This site asks a binder to cover an exposed hydrophobic patch while also accommodating the acidic and basic side chains around its rim. The patch lies across helices and neighbouring loops of the RWD domain of the probable serine/threonine-protein kinase ifkC from Dictyostelium discoideum, and the binder is a nanobody. All structures and binding effects here are computed rather than measured.

Target sequence: MELEALQAIFNDEFITMDPIIINRNMDTIIEGIKPIRESARFRITIKPYVGDDEKCFVSIYLVVGFPEKYPVVLPSIQVLVNKGLPQKKAIELEEKLIRESQGKIGNIMIFDLCEIAKDFLNEN

Starting nanobody: QLQLVESGGGLVQAGGSMRLSCAASRNADIPYSGWHRQAPGKQRELVAKIISGGIKYADSVKGRFTISRDNTKNTVYLQMNSLKVEDTAVYYCAAYTRDEGPLYWGQGTQVTVSS

Modelled complex:
């Protein structure tokens, strides 16, 4: 169970959020609006490697939504700045994670995406 | 399938020391190794972890516990010093592998700290 593993691995850096559900009685495909039904949504705090006792000047939130057929269907991925990272770099990271996720369809992927994000913060 | 075997638990007096070991059944790429514990009537909690080149400790054990890994033996250790009665719990090791996720758990080893 990927979700249970992420909770255990990230502990207090893992926050459960309410899944996004769009009411089917109001569903239309007109104008690009589609029904959304997530099975899970959560946030993980990502920091560069700085050791247990060192201050961290950069961190982001990785916000993830699982559609019902995840991992056969791509997850929703959003990067929000917590501190220190310019918004331009956050957008760059988000685009990188979305691209990386495409190569991982069919497999659990969130731990690997977190590692990519951490490496990005270490380089920037 | 990866298997994890804990050892080293038992009874110890407060102020004492104990070393837990967690041996993996095979050589694998293990980007996450951790020790968790569950006291009676409480939820399982993180004690210490090694994740992607970083080590983190729960606040309640900082300065007293040390996690380490010996890759030649596929073994992760938890050195526990200055033990307190509050450290009494079943201790579980956990590992995440890139090729087999999800998280693997050992059977647990009882640590009992007497006053």
């Amino acid at each position: 169970m990927e979700l249970e593993a992420l909770q255990a691995i990230f502990n207090d850096e893992f926050i459960t959020m309410d899944p996004i559900i769009i009411n089917r009685n109001m569903d239309t495909i007109i104008e690009g609006i589609k029904p959304i039904r997530e099975s899970a949504r959560f946030r993980i705090t990502i920091k560069p490697y700085v050791g247990d006792d060192e201050k961290c000047f950069v961190s982001i939130y990785l916000v993830v939504g699982f559609p019902e057929k995840y991992p056969v269907v791509l997850p929703s991925i959003q990067v929000l700045v917590n501190k220190g990272l310019p918004q331009k770099k956050a957008i760059e990271l988000e685009e990188k994670l979305i691209r990386e996720s495409q190569g991982k369809i069919g497999n659990i992927m969130i731990f690997d995406l977190c590692e990519i994000a951490k490496d990005f913060l270490n380089e920037n | 399938q990866l298997q994890l075997v804990e050892s080293g638990g038992g009874l110890v007096q407060a102020g004492g020391s104990m070393r837990l070991s967690c041996a993996a059944s095979r050589n694998a790429d293990i980007p996450y190794s951790g020790w968790h514990r569950q006291a009676p009537g409480k939820q399982r909690e993180l004690v210490a972890k090694i994740i992607s080149g970083g080590i983190k400790y729960a606040d309640s054990v900082k300065g007293r516990f040390t996690i380490s890994r010996d890759n030649t033996k596929n073994t992760v250790y938890l050195q526990m010093n200055s033990l307190k009665v509050e450290d009494t719990a079943v201790y579980y090791c956990a590992a995440y592998t890139r090729d087999e996720g999800p998280l693997y758990w050992g059977q647990g080893t009882q640590v009992t700290v007497s006053s």

Numbering runs sequentially along each chain, without an antibody scheme, and substitutions are always in the binder. At the start, binder P31 and Y32 (CDR1), I51 (CDR2), and Y96 and L103 (CDR3) gather around target I9, F10 and F111. At the rim, binder S52 hydrogen-bonds to target E115, and binder R98 pairs with target D112.

Step 1 is Y32L+I51Q+K56H+P102Y. Y32 rests on target I9 and F111, I51 on target F10 and F111, and P102 (CDR3) on target M1, while K56 (CDR2) grazes target G51 and D52. The set renders the binder less potent in predicted binding and is dropped. L32 and Y102 keep the old partners, but Q51 moves to target Y49, and S52 loses its hydrogen bond. Withdrawing a hydrophobic group from the two phenylalanines is one plausible cause among the four changes.

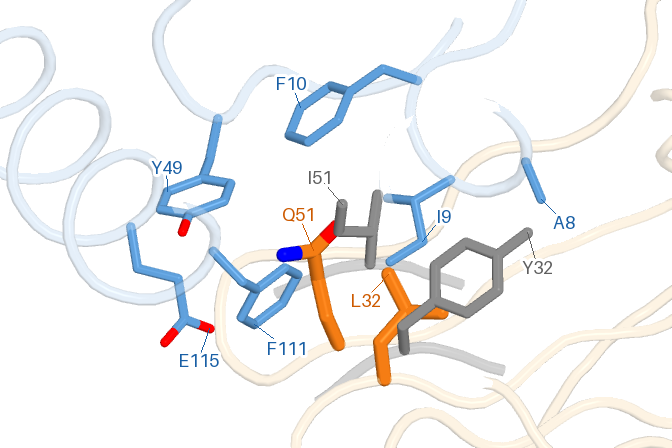
I51Q and Y32L near target I9, F10, Y49 and F111, with old side chains gray, new ones orange and target residues blue. Dashes in these pictures mark polar contacts in a single prediction; the text goes by what most predictions agree on, which may be fewer bonds.

Step 2 logs P102H+L103K in CDR3, where the proline touches target M1 and the leucine target A5 and I9. Predicted affinity worsens greatly, and the pair is discarded. The binder can no longer be placed reliably. A charge against that nonpolar surface may be responsible, although the lost proline could also matter.

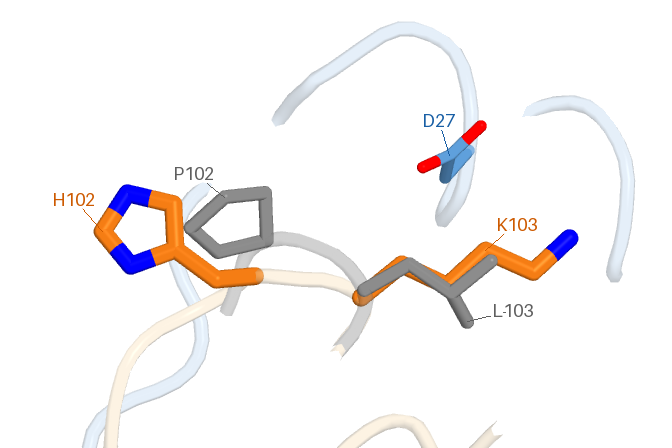
L103K and P102H with target D27, the old binder laid onto the new pose.

Step 3 takes K56H alone, replacing the lysine that skims target G51 and D52. Bottom line: predicted binding is essentially unaffected, so the starting design stays. H56 hydrogen-bonds to the backbone of target G51, but binder Y32 and I51 slip off target F111. Gains at the edge may offset losses at the centre.

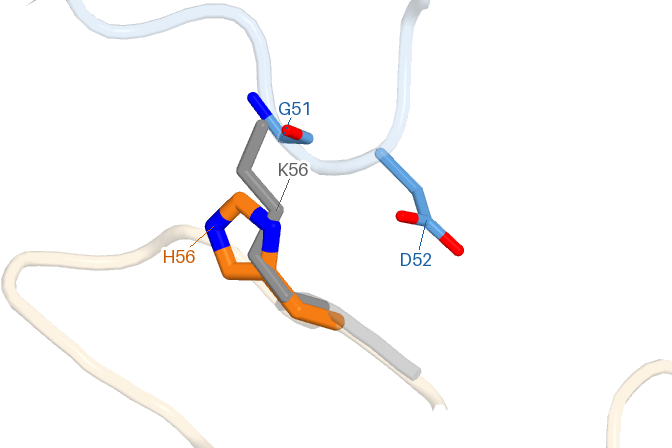
K56H beside target G51 and D52.

Step 4, G54E, gives a side chain to a CDR2 glycine that only brushes target Y49. It renders the binder more potent in predicted binding and becomes the best design so far. E54 lies against target Y49, hydrogen-bonds to the backbone of target V50 and forms a salt bridge with target K118. It probably helps by reaching surface that glycine cannot, though this step does not separate packing from charge.

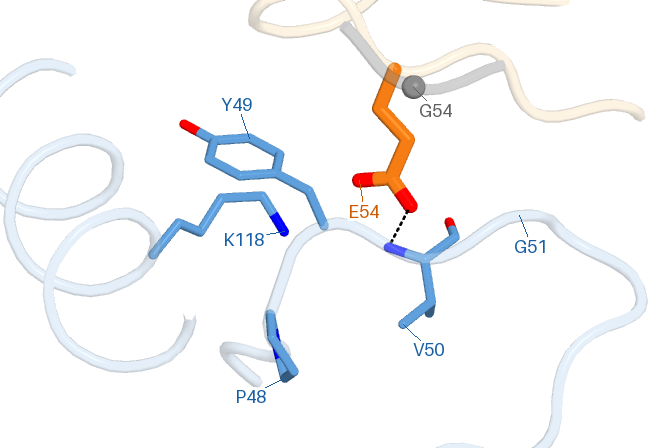
G54E among target Y49, V50 and K118.

Step 5 logs Y96F, removing the hydroxyl from a CDR3 ring that sits on target I9, I108 and F111. Computed affinity falls sharply, so tyrosine stays. F96 keeps all three partners, while binder I51 loses packing on target F10 and binder S52 on target E115. These modest shifts do not explain so large a loss.

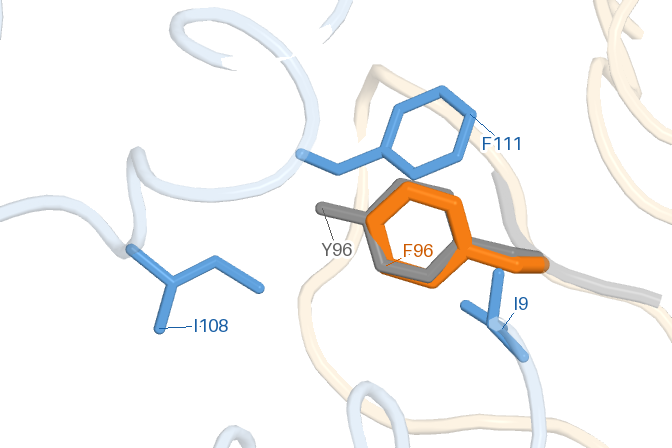
Y96F against target I9, I108 and F111.

Step 6 is S52Y, enlarging a CDR2 serine whose only partner is target E115. The bottom line is improved predicted binding, and the substitution is carried forward. Y52 spreads over target F10, F111, C114, E115 and K118, and hydrogen-bonds to the helix backbone. The ring likely pays by burying both the hydrophobic patch and the carbon stems of the charged residues beside it.

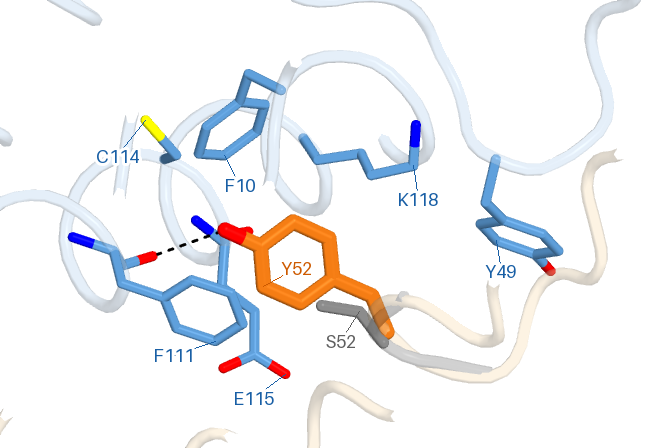
S52Y with target F10, F111, C114, E115 and K118.

Step 7 combines I51L+Y52W+T97V+G101R. I51 touches target F10 and F111, beside the surface under Y52. In CDR3, T97 has no lasting partner and G101 just reaches target I108. The combination makes the binder slightly more potent in modelled binding, and all four are kept. L51 adds target I9, and W52 adds target Y49 while hydrogen-bonding to target E115. V97 and R101 engage little, and binder R98 loses its salt bridge to target D112. The broader CDR2 packing may explain the small gain, but no substitution is isolated.

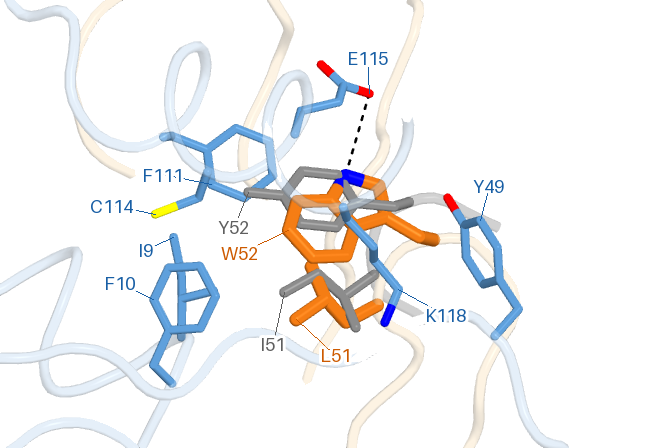
Y52W and I51L near target I9, F10, Y49, F111 and E115.

Step 8 logs K56N+E100M. K56 now lightly touches target D12 and E13, and E100 in CDR3 grazes target I108. Expected affinity is maintained, and the pair is not adopted. Neither new residue holds a contact, which suggests that these positions contribute little in this design.

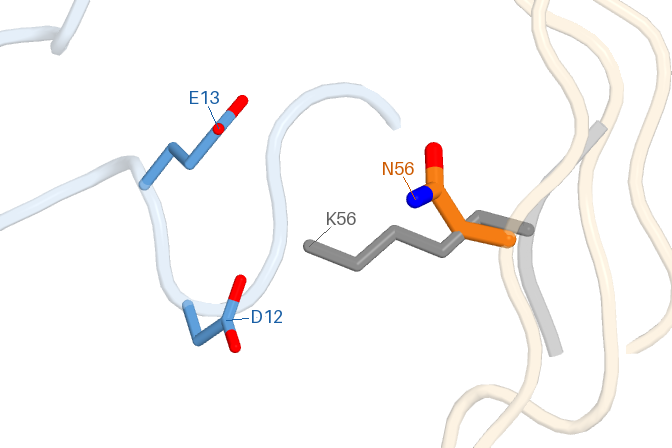
K56N near target D12 and E13.

Step 9 is Y32I+K49V+L51F+R101W. Y32 rests on target I9, K49 in CDR2 hydrogen-bonds to that residue's backbone, L51 covers target I9, F10 and F111, and R101 skims target I108. Bottom line: far poorer predicted binding, and the set is dropped. No dependable arrangement of the complex emerges. Valine cannot supply the lysine's hydrogen bond and phenylalanine may crowd the centre, but both explanations are conjecture.

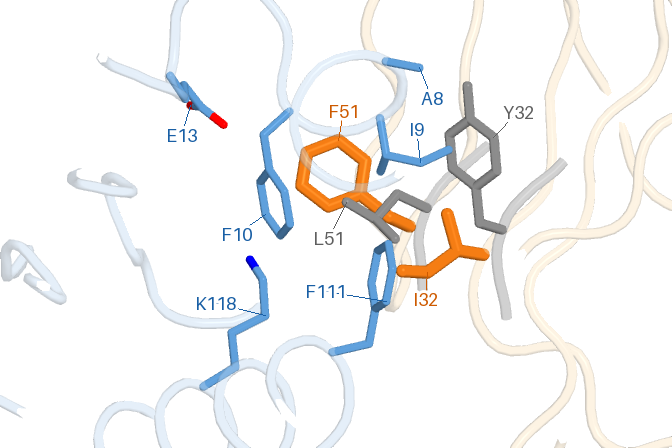
L51F and Y32I with target A8, I9, F10 and F111.

Step 10, W52Y+R98K, changes the tryptophan spanning target F10, Y49 and the F111 helix, along with the CDR3 arginine now paired with target E115. It renders the binder much less potent in predicted binding and is set aside. K98 keeps the salt bridge, but Y52 covers less surface, L51 leaves target F10, and binder E54 loses target Y49 and K118. Two conservative changes together appear to loosen CDR2.

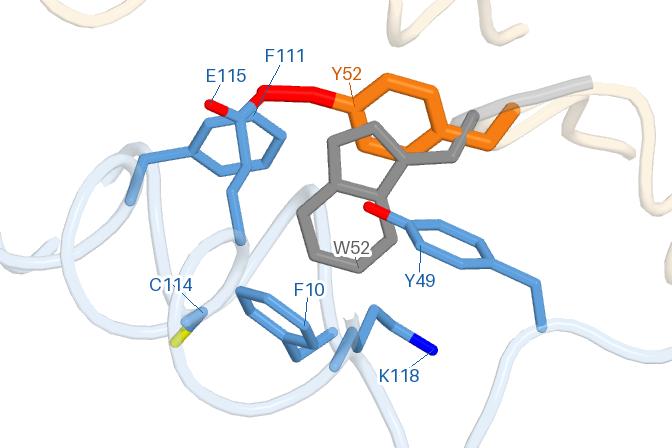
W52Y among target F10, Y49, F111, E115 and K118.

Step 11 logs W52Y+P102A, replacing the same tryptophan and a proline that touches target M1, E2 and I108. Predicted affinity holds about level, and the best design so far is unchanged. Y52 lies on target F111, E115 and K118, while A102 makes no persistent contact. Tyrosine thus seems acceptable, pointing to R98K, alone or in combination, as the trouble in step 10.

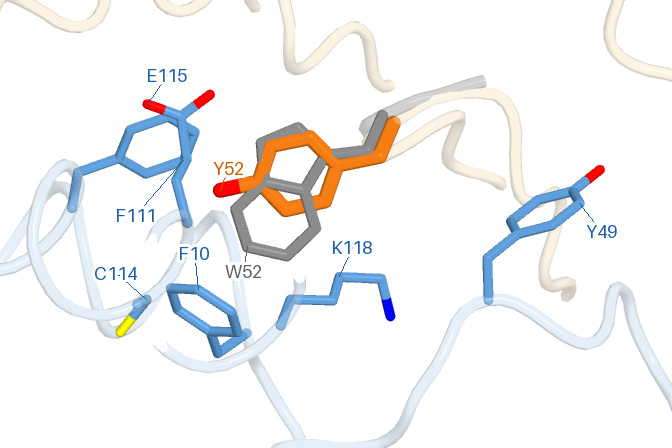
W52Y beside target F111, E115 and K118.

Step 12 is E100L+P102K in CDR3. The glutamate only brushes target I108, and the proline meets target M1, E2 and I108. The bottom line is better computed binding, making this the best design so far. Neither new side chain settles on the target. Instead, binder R101 lies against target I108 and hydrogen-bonds to its backbone, despite nearing the positive target K104, and binder D99 no longer sits close to target D112. A rearranged, less negative loop may suit this acidic stretch of rim.

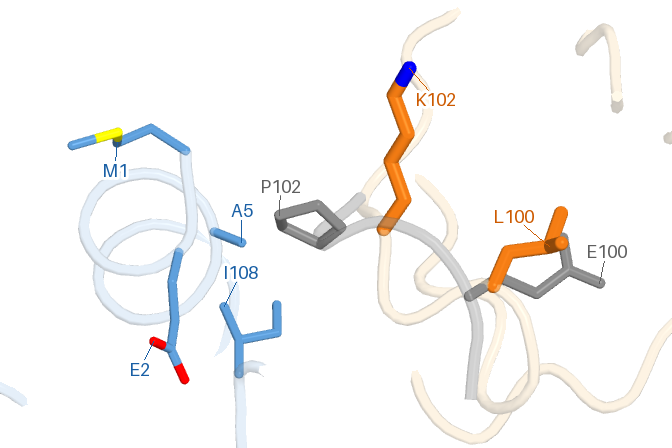
P102K and E100L with target M1, E2, A5 and I108.

Step 13 pairs Y96F+R98N. Y96 sits on target I9 and F111, and R98 forms a salt bridge with target E115. The pair leaves the binder less potent in predicted binding and is rejected. F96 keeps its packing, but N98 only grazes target F111 and D112, and W52 loses its hydrogen bond to target E115. The weaker hold on that glutamate may contribute, although Y96F is already costly alone in step 5.

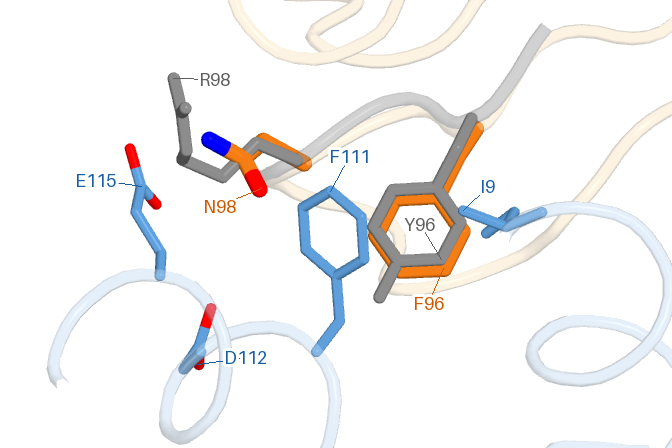
Y96F and R98N near target I9, F111, D112 and E115.

Step 14 logs Y32E+W52V+E54L+L103Y. Y32 contacts target A8 and I9, W52 covers target F10 and the F111 helix, binder E54 holds target Y49 and K118, and L103 touches target A5 and I9. Modelled affinity worsens severely, and none is kept. The binder's placement is too uncertain to read new contacts. Putting a charge beside target I9 while shrinking the tryptophan could undermine the hydrophobic centre, but the blame cannot be divided.

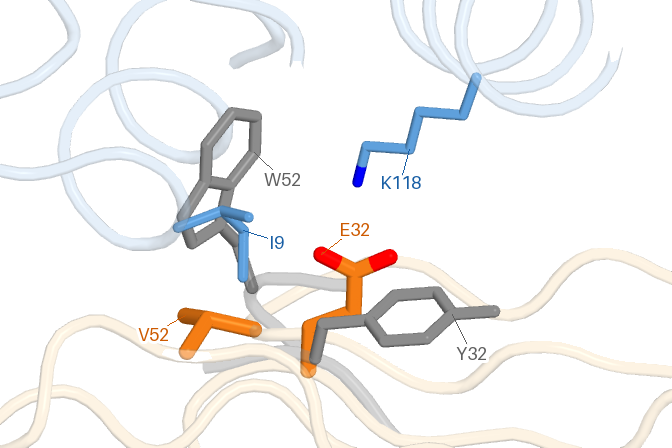
W52V and Y32E with target I9 and K118, the old binder laid onto the new pose.

Step 15 is P31A+W52D+I55T+R101S. P31 touches target F111, W52 covers its broad patch, I55 in CDR2 has no stable partner, and R101 meets target N107, I108 and D112. Bottom line: poorer predicted binding, so the set is dropped. A31 keeps its contact and T55 stays free. D52 takes over the salt bridge to target K118 from binder E54 but sits near the negative target E115, and S101 retains only target I108. Lost aromatic packing and poorer charge matching probably both contribute.

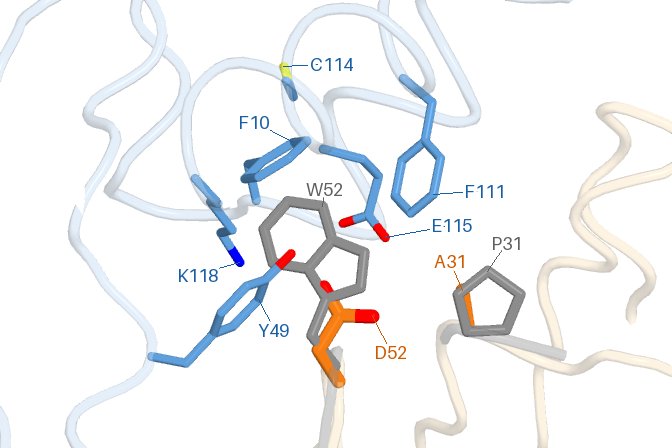
W52D and P31A among target Y49, F111, E115 and K118.

Step 16 combines P31G+Y96R+R98Y+R101Y. P31 and Y96 share target F111, Y96 also touches target I9, and R98 and R101 pair with target E115 and D112 respectively. The combination renders the binder far less potent in computed binding and is discarded. G31 scarcely reaches the target, R96 lies on target I9 and F111, and the new tyrosines keep contact with the rim but cannot form salt bridges. The likely cost is that positive charge leaves the acidic rim and appears on the hydrophobic patch.

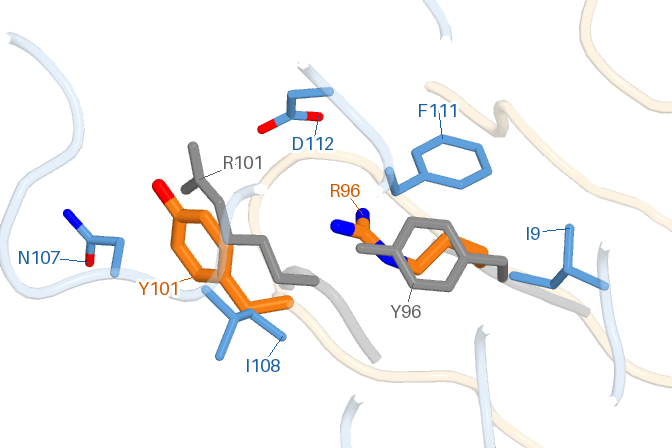
R101Y and Y96R with target I9, N107, I108, F111 and D112.

Step 17 logs W52N alone. The tryptophan covers target F10, F111, C114, E115 and K118 and hydrogen-bonds to the glutamate. Predicted affinity worsens slightly, and tryptophan stays. N52 gives up the packing but keeps a hydrogen bond to target E115, which may be why the penalty is so mild.

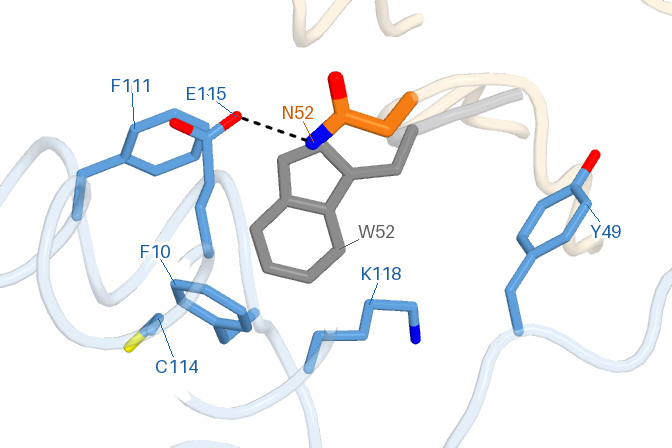
W52N near target F10, F111, C114, E115 and K118.

Step 18, W52A, cuts that same broadly packed, hydrogen-bonded tryptophan to a methyl group. The bottom line is poorer predicted binding, and it is not kept. A52 touches only target Y49, which binder E54 no longer rests against. Compared with asparagine, alanine suggests that a polar link to target E115 matters when no ring is present.

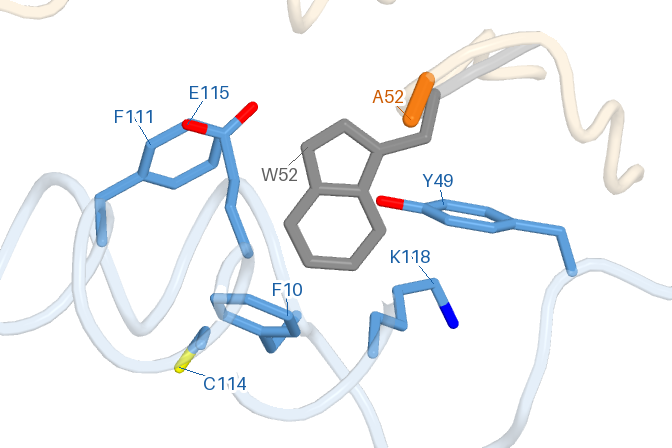
W52A with target F10, Y49, F111 and E115.

Step 19 is E54Q, neutralising the binder glutamate that lies on target Y49 and pairs with target K118. It renders the binder neither more nor less potent in predicted binding, so glutamate remains. Q54 keeps target Y49, adds target D53 and hydrogen-bonds to the backbone of target G51. The salt bridge appears replaceable, so the gain in step 4 probably owes more to reach and polar contact than to charge.

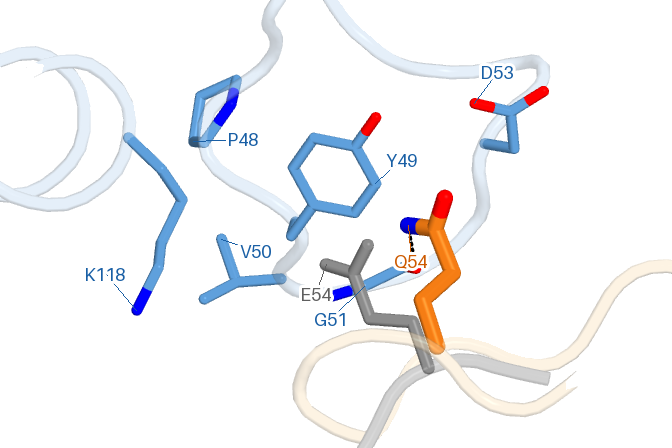
E54Q among target Y49, G51, D53 and K118.

The best design overall comes from step 12 and carries I51L+S52W+G54E+T97V+E100L+G101R+P102K. It is predicted to bind far better than the start, with a confidently modelled interface.

Final nanobody: QLQLVESGGGLVQAGGSMRLSCAASRNADIPYSGWHRQAPGKQRELVAKILWGEIKYADSVKGRFTISRDNTKNTVYLQMNSLKVEDTAVYYCAAYVRDLRKLYWGQGTQVTVSS

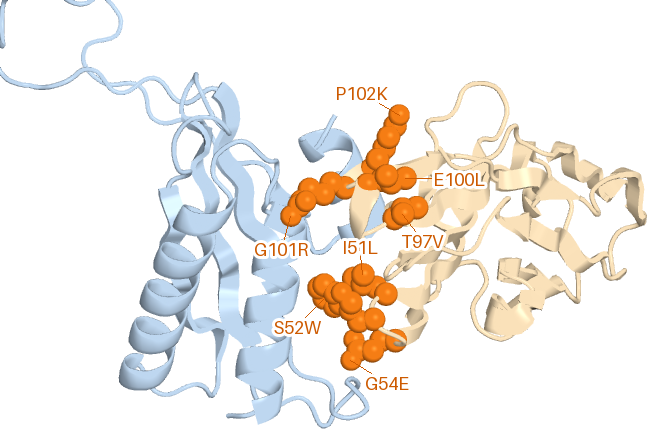
The final complex, with the target pale blue, the binder pale orange and side chains that differ from the start as orange spheres.

The predictions favor a binder that covers target I9, F10 and F111 with nonpolar and aromatic groups, supplied here by P31, Y32, L51, W52, Y96 and L103, with binder K49 hydrogen-bonding to the backbone of target I9. Position 96 prefers tyrosine even over phenylalanine, for reasons the contacts leave unclear. Position 52 does best with a large ring that can also hydrogen-bond, tryptophan or tyrosine, with asparagine a little behind. Position 54 wants a polar side chain long enough to lie on target Y49, and either glutamate or glutamine serves.

At the rim, the predictions favor arginines at binder positions 98 and 101, facing target E115 and D112 from a less acidic CDR3, although that evidence comes from combined substitutions. Binder positions 56, 100 and 102 allow more variety. What they suggest avoiding is charge or a polar amide in place of the central hydrophobic residues at 32, 51, 96 and 103, a small nonpolar or acidic residue at 52, and the assumption that a conservative swap at 96 or 98 is harmless.